Scientist: The target is a PglD N-terminal domain-containing protein from the Terrabacteria group.

Target sequence: MVKKIVLIGAGGFGREVAHMIESINKREKKYELLGFLDDGKQFNHKTFINGYPWLGDRNWILNHKDDVVCTCTVGEASIKAEIQRTLTQQGVQFETIIAPSVGISGCAQIGNGCVLYWNVGISVNCTIGDGVLLNDGVVLGHDVVLGEFTTIMPGTRISGECTIGKEVNIGGAAFIVPGKKVGDGARIAAGSIVFTNVKAGTTVLGNPAKRMQELE

Starting minibinder: GPLSPEETQRILDHFQREVAAAGADDPPKFTPEFLRAFSGADLRAFVAAYLALNPGIDPEIRELLERAARSR

The predicted pose of the binder on its target:
């Protein structure tokens, strides 16, 4: 059965996920992508994004939730979390979208509203929360826990037995050594190699990564 | 081939110095368990990433890391 789906967020991630859906459908028709929802004031009913219509703001789905699922593709974690949590409480179903080349090992648990990009690898016994985005080539070792609405950019590798909190942002090509805890809301800069636990809400950068002084 | 205990300790001492010099909060004590905690695939990926970001690393440490990755 083909699922009707809309994407909340017409930015770069949204356009990438629309293409991912086309790639999924070329292998086996699974989705009917109806279009985009976006709160931006620049949109109107004449707007098309890569050939798909803008259908309305985020609230459009409330009138269609009985037969349309959605995925939020907004990049900012706090905004994504607000959208998905609020709409879920109102009965909206969030779909996890998985690119064709993703490898998922046994006993993995994956939440709702996630996006797994091409060549993502997930080892055994991982637990992935709602609304997680794993970009191209991200690899999770065994027993990794990712909190909800965490975003991990291309090529990052998280070694086994790491626990990553909620709404964490990890830049591309980072590496976390085994057994580390990264607190809620932390930010790991691109290219960092993380040898230590990372406190909630802090930013780390470098090889070895260390806490950055916040700059305004 | 597998690293001797002395060769393993040289790698661990290297990481101990680097993490201390970087000023990371609450640095771990690096023991042989650090290397054993990696799966083989994770260790190979770690060594590749680490060496790419440290092109000026001591050649002896580079060789030991490459050997550790190959032996797994």
């Amino acid at each position: 059965m083909v699922k009707k789906i809309v994407l909340i967020g017409a930015g770069g991630f949204g356009r990438e996920v629309a293409h991912m859906i086309e790639s999924i459908n070329k292998r086996e028709k699974k989705y009917e992508l109806l279009g985009f929802l976006d709160d931006g004031k620049q949109f109107n009913h004449k707007t098309f994004i890569n050939g798909y219509p803008w259908l309305g703001d985020r609230n459009w789905i409330l009138n269609h939730k009985d037969d349309v699922v959605c995925t939020c593709t907004v990049g900012e974690a706090s905004i994504k979390a607000e959208i998905q949590r609020t709409l879920t409480q109102q009965g909206v179903q969030f779909e996890t979208i998985i690119a064709p080349s993703v490898g998922i090992s046994g006993c993995a648990q994956i939440g709702n509203g996630c996006v797994l990009y091409w060549n993502v690898g997930i080892s055994v016994n991982c637990t992935i929360g709602d609304g997680v985005l794993l970009n191209d080539g991200v690899v999770l070792g065994h027993d990794v826990v990712l909190g909800e609405f965490t975003t991990i950019m291309p090529g990052t590798r998280i070694s086994g037995e790491c626990t990553i909190g909620k709404e964490v942002n990890i830049g591309g090509a980072a590496f976390i050594v085994p057994g580390k805890k990264v607190g809620d809301g932390a930010r790991i800069a691109a290219g960092s190699i993380v040898f230590t636990n990372v406190k909630a809400g802090t930013t780390v950068l470098g090889n070895p990564a260390k806490r950055m002084q916040e700059l305004e | 081939g597998p690293l001797s205990p002395e060769e393993t300790q040289r790698i661990l001492d290297h990481f101990q110095r680097e993490v201390a010099a970087a000023g990371a909060d609450d640095p771990p004590k690096f023991t042989p368990e650090f290397l054993r905690a990696f799966s083989g695939a994770d260790l190979r990926a770690f060594v590749a990433a680490y060496l790419a970001l440290n092109p000026g690393i001591d050649p002896e440490i580079r060789e030991l890391l490459e050997r550790a990755a190959r032996s797994r």

Colleague: Everything said here about structures and binding comes from computational prediction, not measurement.

Scientist: The starting design is our template until something beats it. Its loop residue A24 grazes the target's T196, A209 and K210, and F34 in helix 2 rests on the target's V177 and F195. How does A24R/F34L alter the interaction?

Colleague: The predicted interaction is greatly diminished. The binder can't be placed reliably, so there are no new contacts to interpret, and either swap could be responsible.

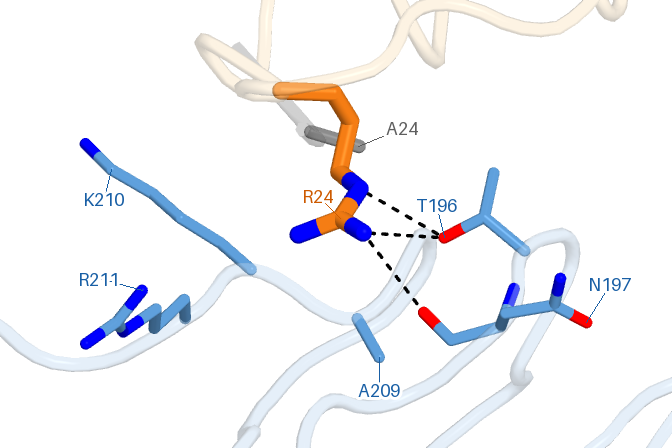
A24R beside target T196, A209, K210 and R211, with the old side chain gray, the new one orange and the target's residues blue. In every panel, a dashed line is a polar contact in that particular model; the discussion ignores those that don't recur across predictions.

Scientist: The binder's F15, in helix 1, lies against target F195. What is the net effect of F15M?

Colleague: A large net loss in predicted binding. Methionine only brushes F195, and the binder's E18 leaves target P208, although its D42 picks up target S159 and G160. A flexible chain is probably a poor substitute for a flat ring here.

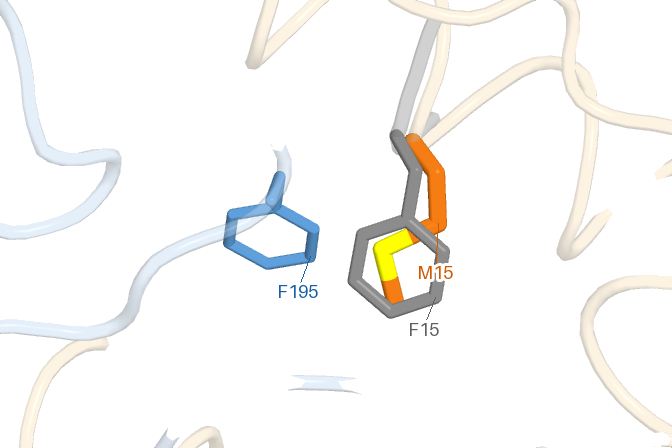
F15M next to target F195.

Scientist: Does F34Y/A41F damage the interface? The binder's F34 covers target V177 and F195, while A41 in helix 3 just reaches target R157.

Colleague: Yes, predicted binding suffers badly, and no dependable bound arrangement emerges. A hydroxyl in a hydrophobic contact or a ring in alanine's small space could be disruptive, but this variant can't distinguish them.

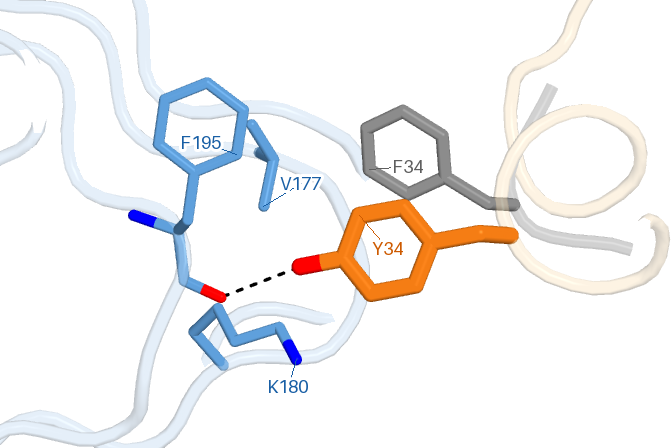
F34Y with target V177, K180 and F195.

Scientist: What does A24N/A37R do to the interaction? The binder's A24 skims target T196, A209 and K210, and A37 in helix 2 touches target P178.

Colleague: The modelled interaction is enhanced, and this becomes the template. N24 hydrogen-bonds to the target backbone at A209 and R211 and leans on K210. R37 keeps P178 and forms a salt bridge with target E161, while the binder's D42 gains target S159 and a hydrogen bond to the G160 backbone. Both swaps give polar target groups a partner, so either or both may help.

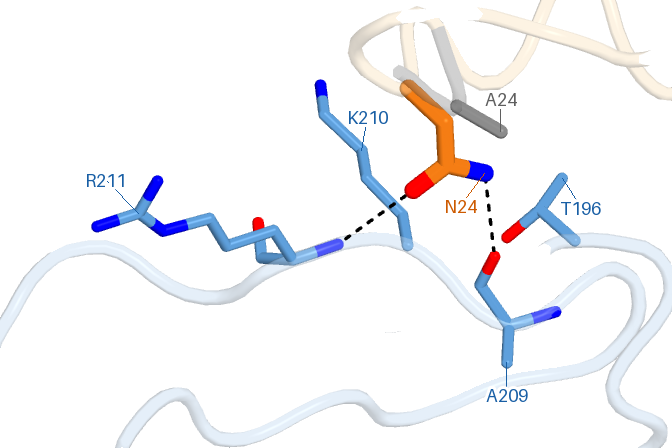
A24N among target T196, A209, K210 and R211.

Scientist: The binder's loop residue P28 sits against target T196. What is the net effect of P28N?

Colleague: A net loss in computed binding. Asparagine finds no lasting partner, and the binder's D42 loses its bond to target G160. Proline probably both supplies a contact and stiffens the loop.

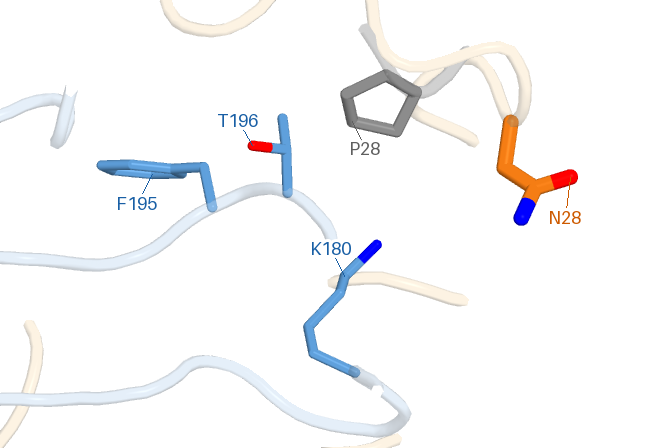
P28N near target K180, F195 and T196.

Scientist: Does F34L alone harm the interface? That binder ring spans target V177 and F195.

Colleague: Yes, binding is expected to suffer. Leucine keeps V177 but misses F195, and the binder's D42 lets go of target S159 and G160. Being hydrophobic is apparently not enough without the ring's reach.

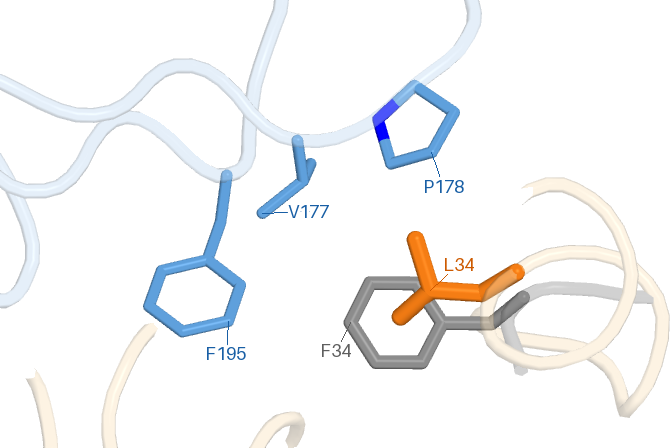
F34L with target V177, P178 and F195.

Scientist: Back to the binder's F15, against target F195. How does F15W change the interaction?

Colleague: It is sharply diminished in the prediction. Tryptophan still meets F195, but the binder's N24 loses its contact with target K210, and D42 its bond to target G160. The contacts don't fully explain so large a drop. Since methionine also fares badly, I infer that the site suits phenylalanine's particular size and shape.

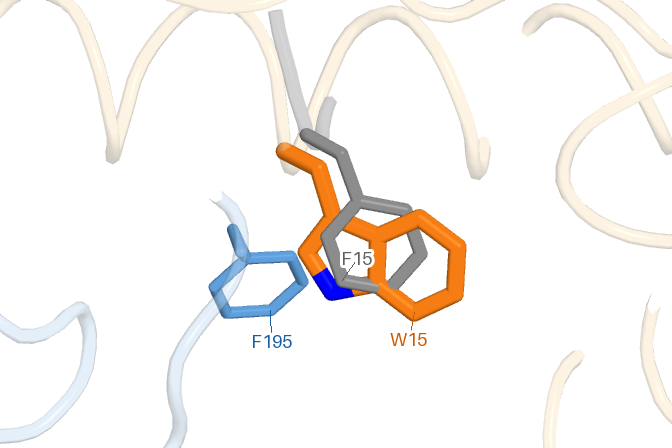
F15W next to target F195.

Scientist: The binder's loop residue F30 also touches target F195. D42, in helix 3, forms a salt bridge with target R157, contacts S159 and bonds to the G160 backbone. What is the net effect of F30D/D42V?

Colleague: A heavy net loss in predicted binding, with no trustworthy placement of the binder. One swap puts a charge by a hydrophobic surface, and the other removes a charge that had a partner. Either could be enough.

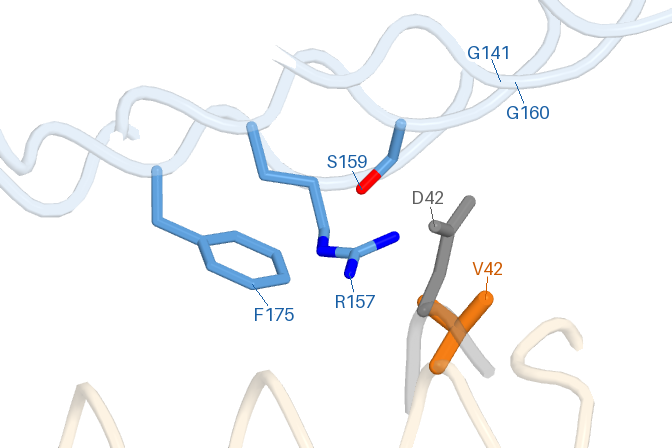
D42V with target R157, S159, G160 and F175.

Scientist: Does E18D/Y50P hurt the interface? The binder's E18 in helix 1 grazes target P208, and Y50 in helix 3 lies across target I193, F195 and N207.

Colleague: Yes, modelled binding suffers. D18 settles against P208. P50 touches target F175 and I193 and makes a backbone hydrogen bond to N207, but misses F195. The binder's N24, F46 and L53 also lose target K210, V177 and I193, respectively. I suspect the proline, which removes a ring and tends to distort helices, but the swaps aren't separated.

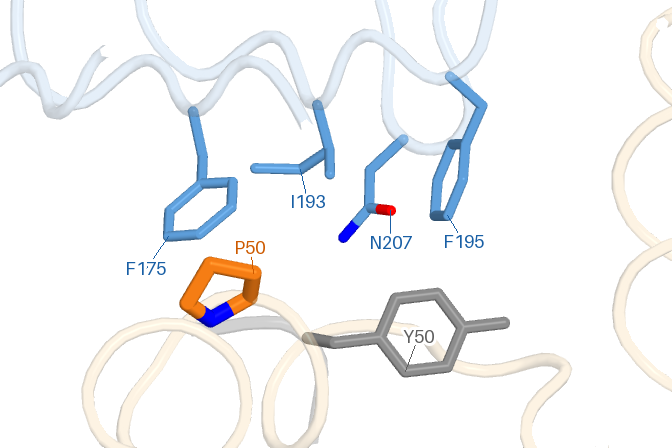
Y50P with target F175, I193, F195 and N207.

Scientist: The binder's A49, in helix 3, has only a glancing contact with target I193. How does A49K affect the interaction?

Colleague: It is predicted to be enhanced, so K49 joins the template. Lysine lies along target F175 and hydrogen-bonds to the backbone of target A173. Its hydrocarbon stem probably covers surface that alanine can't reach, while its amine finds a carbonyl.

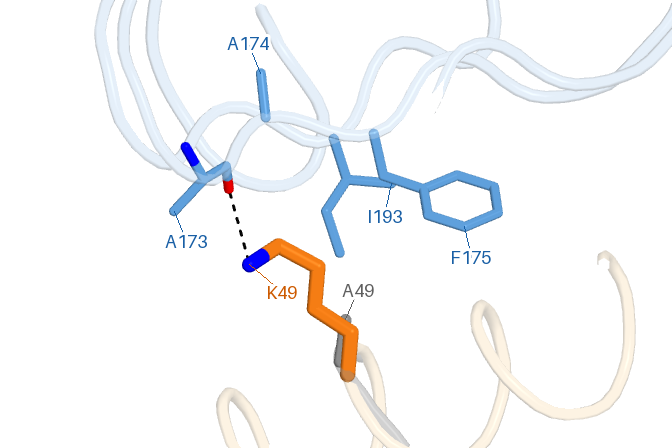
A49K among target A173, A174, F175 and I193.

Scientist: The binder's A22 in helix 1 brushes target P208 and K210, and its loop residue P27 has no regular partner. What is the net effect of A22I/P27K?

Colleague: A net gain in predicted binding, and both swaps enter the template. I22 fits against P208 and K210, while K27 stays unengaged. In the binder's loop, N24 gains a hydrogen bond to target T196, D25 a salt bridge with target R211, and D26 a contact with T196, though D42 loses its bond to target G160. Isoleucine may fill a gap, and removing the proline may let the loop settle, so neither gets sole credit.

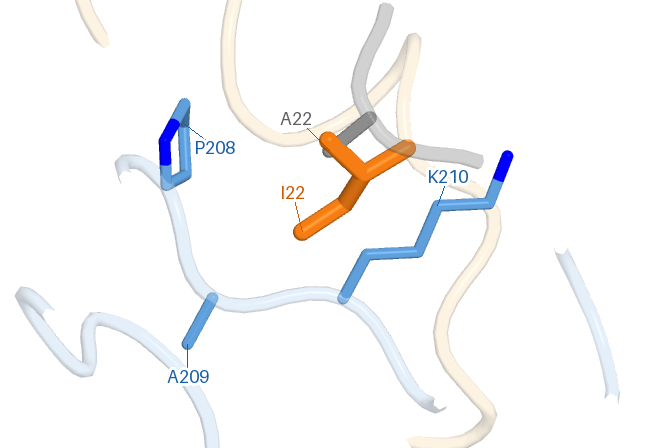
A22I against target P208, A209 and K210.

Scientist: The binder's D26 touches target T196 and N197 and bonds to the N197 backbone. A41 lightly touches target R157. Does D26H/A41E damage the interface?

Colleague: Yes, computed binding suffers severely. E41 forms a salt bridge with R157 and the binder's D42 regains target G160, but H26 merely skims T196. The binder's F46 also loses target I193, and L53 loses target N207. The new charge pair apparently can't offset the losses, whichever swap causes them.

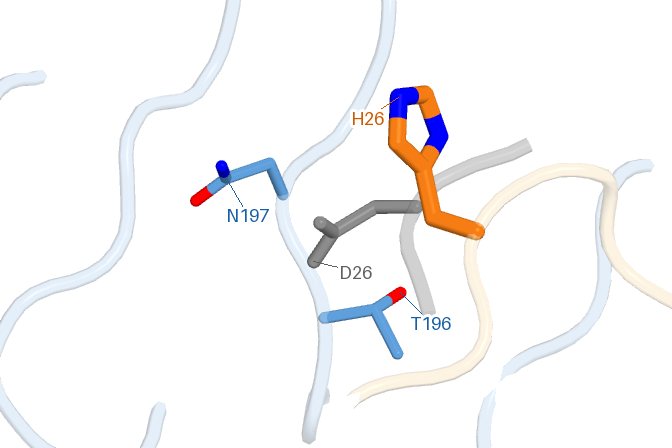
D26H beside target T196 and N197.

Scientist: The binder's N24 hydrogen-bonds to target T196 and the backbone of A209 and R211, and rests on K210. How does N24E alter the interaction?

Colleague: The predicted interaction is much diminished. Glutamate holds no consistent contact, despite the positive residues in that target loop. The binder's F15 loses target F195, and V19 loses both F195 and P208, although P28 gains F195 and D42 bonds to G160. Asparagine's amide can donate and accept hydrogen bonds, whereas the longer glutamate only accepts, which probably unseats this region.

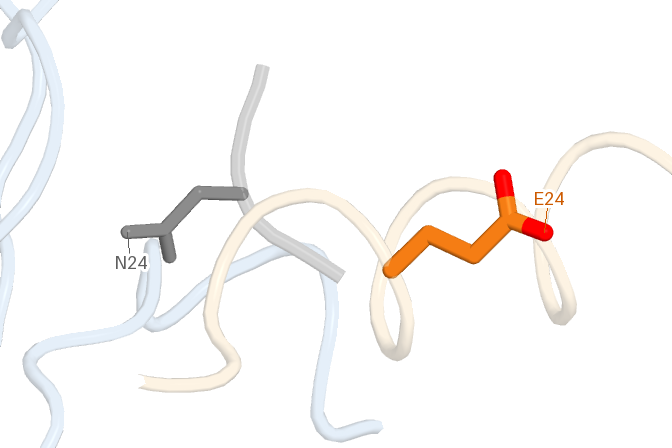
N24E, with the old binder laid onto the new pose and no target residue close enough to draw.

Scientist: What is the net effect of D26E/F38L? The binder's D26 engages target T196 and N197, and its loop residue F38 covers target F175, V177 and P178.

Colleague: A large net loss in modelled binding. E26 still touches and bonds to N197, but leaves its backbone and T196. L38 keeps F175 and P178 but misses V177. The binder's N24, D25 and K49 also lose target K210, R211 and F175, respectively. Both swaps preserve general chemistry, so length or shape probably matters at one or both sites.

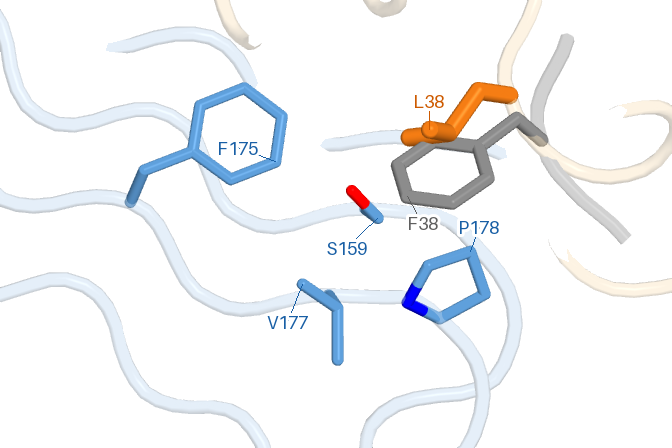
F38L with target S159, F175, V177 and P178.

Scientist: Does N24L/D25E impair the interface? The binder's N24 bonds to target T196, A209 and R211 and touches K210, and D25 pairs with R211.

Colleague: Yes, binding is expected to suffer greatly. E25 keeps the salt bridge, but L24 retains only the K210 contact. The binder's D26 loses target N197 and V19 loses target F195, despite added hydrogen bonds from I22's backbone to K210 and from D42 to G160. Leucine is about asparagine's size but its side chain can't hydrogen-bond, making it the likelier cause, though D25E may contribute.

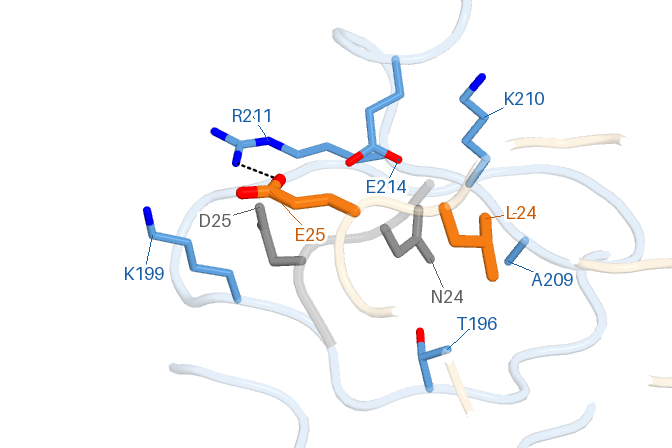
N24L/D25E near target T196, K199, A209, K210, R211 and E214.

Scientist: Which design is best overall?

Colleague: The template carrying A22I/A24N/P27K/A37R/A49K. Its predicted binding is far better than the start's, and its interface is modelled with confidence.

Final sequence: GPLSPEETQRILDHFQREVAAIGNDDKPKFTPEFLRRFSGADLRAFVAKYLALNPGIDPEIRELLERAARSR

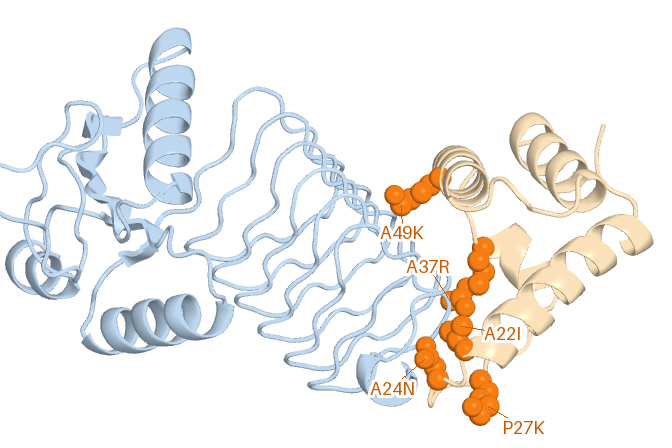
The final complex, with the target pale blue, the binder pale orange and side chains that differ from the start as orange spheres.

Scientist: What does this target want from a binder?

Colleague: The predictions favor close hydrophobic cover of the target's F175, V177, P178, I193, F195 and P208. The binder supplies it with F15, F30, F34, F38, F46 and Y50, supported by V19, I22 and L53. Single swaps back phenylalanine at 15 and 34 and proline at 28.

Around that patch, they favor polar side chains of the right reach, most clearly asparagine at binder position 24 and lysine at 49, both bonding to target backbone. The binder's D26 holds target N197, while D25, R37 and D42 pair with target R211, E161 and R157, though their individual worth is untested.

They disfavor resizing the central rings, giving up the amide at 24 and, less certainly, putting proline within helix 3. An added salt bridge or hydrogen bond is no assurance of better predicted binding when neighboring contacts come apart.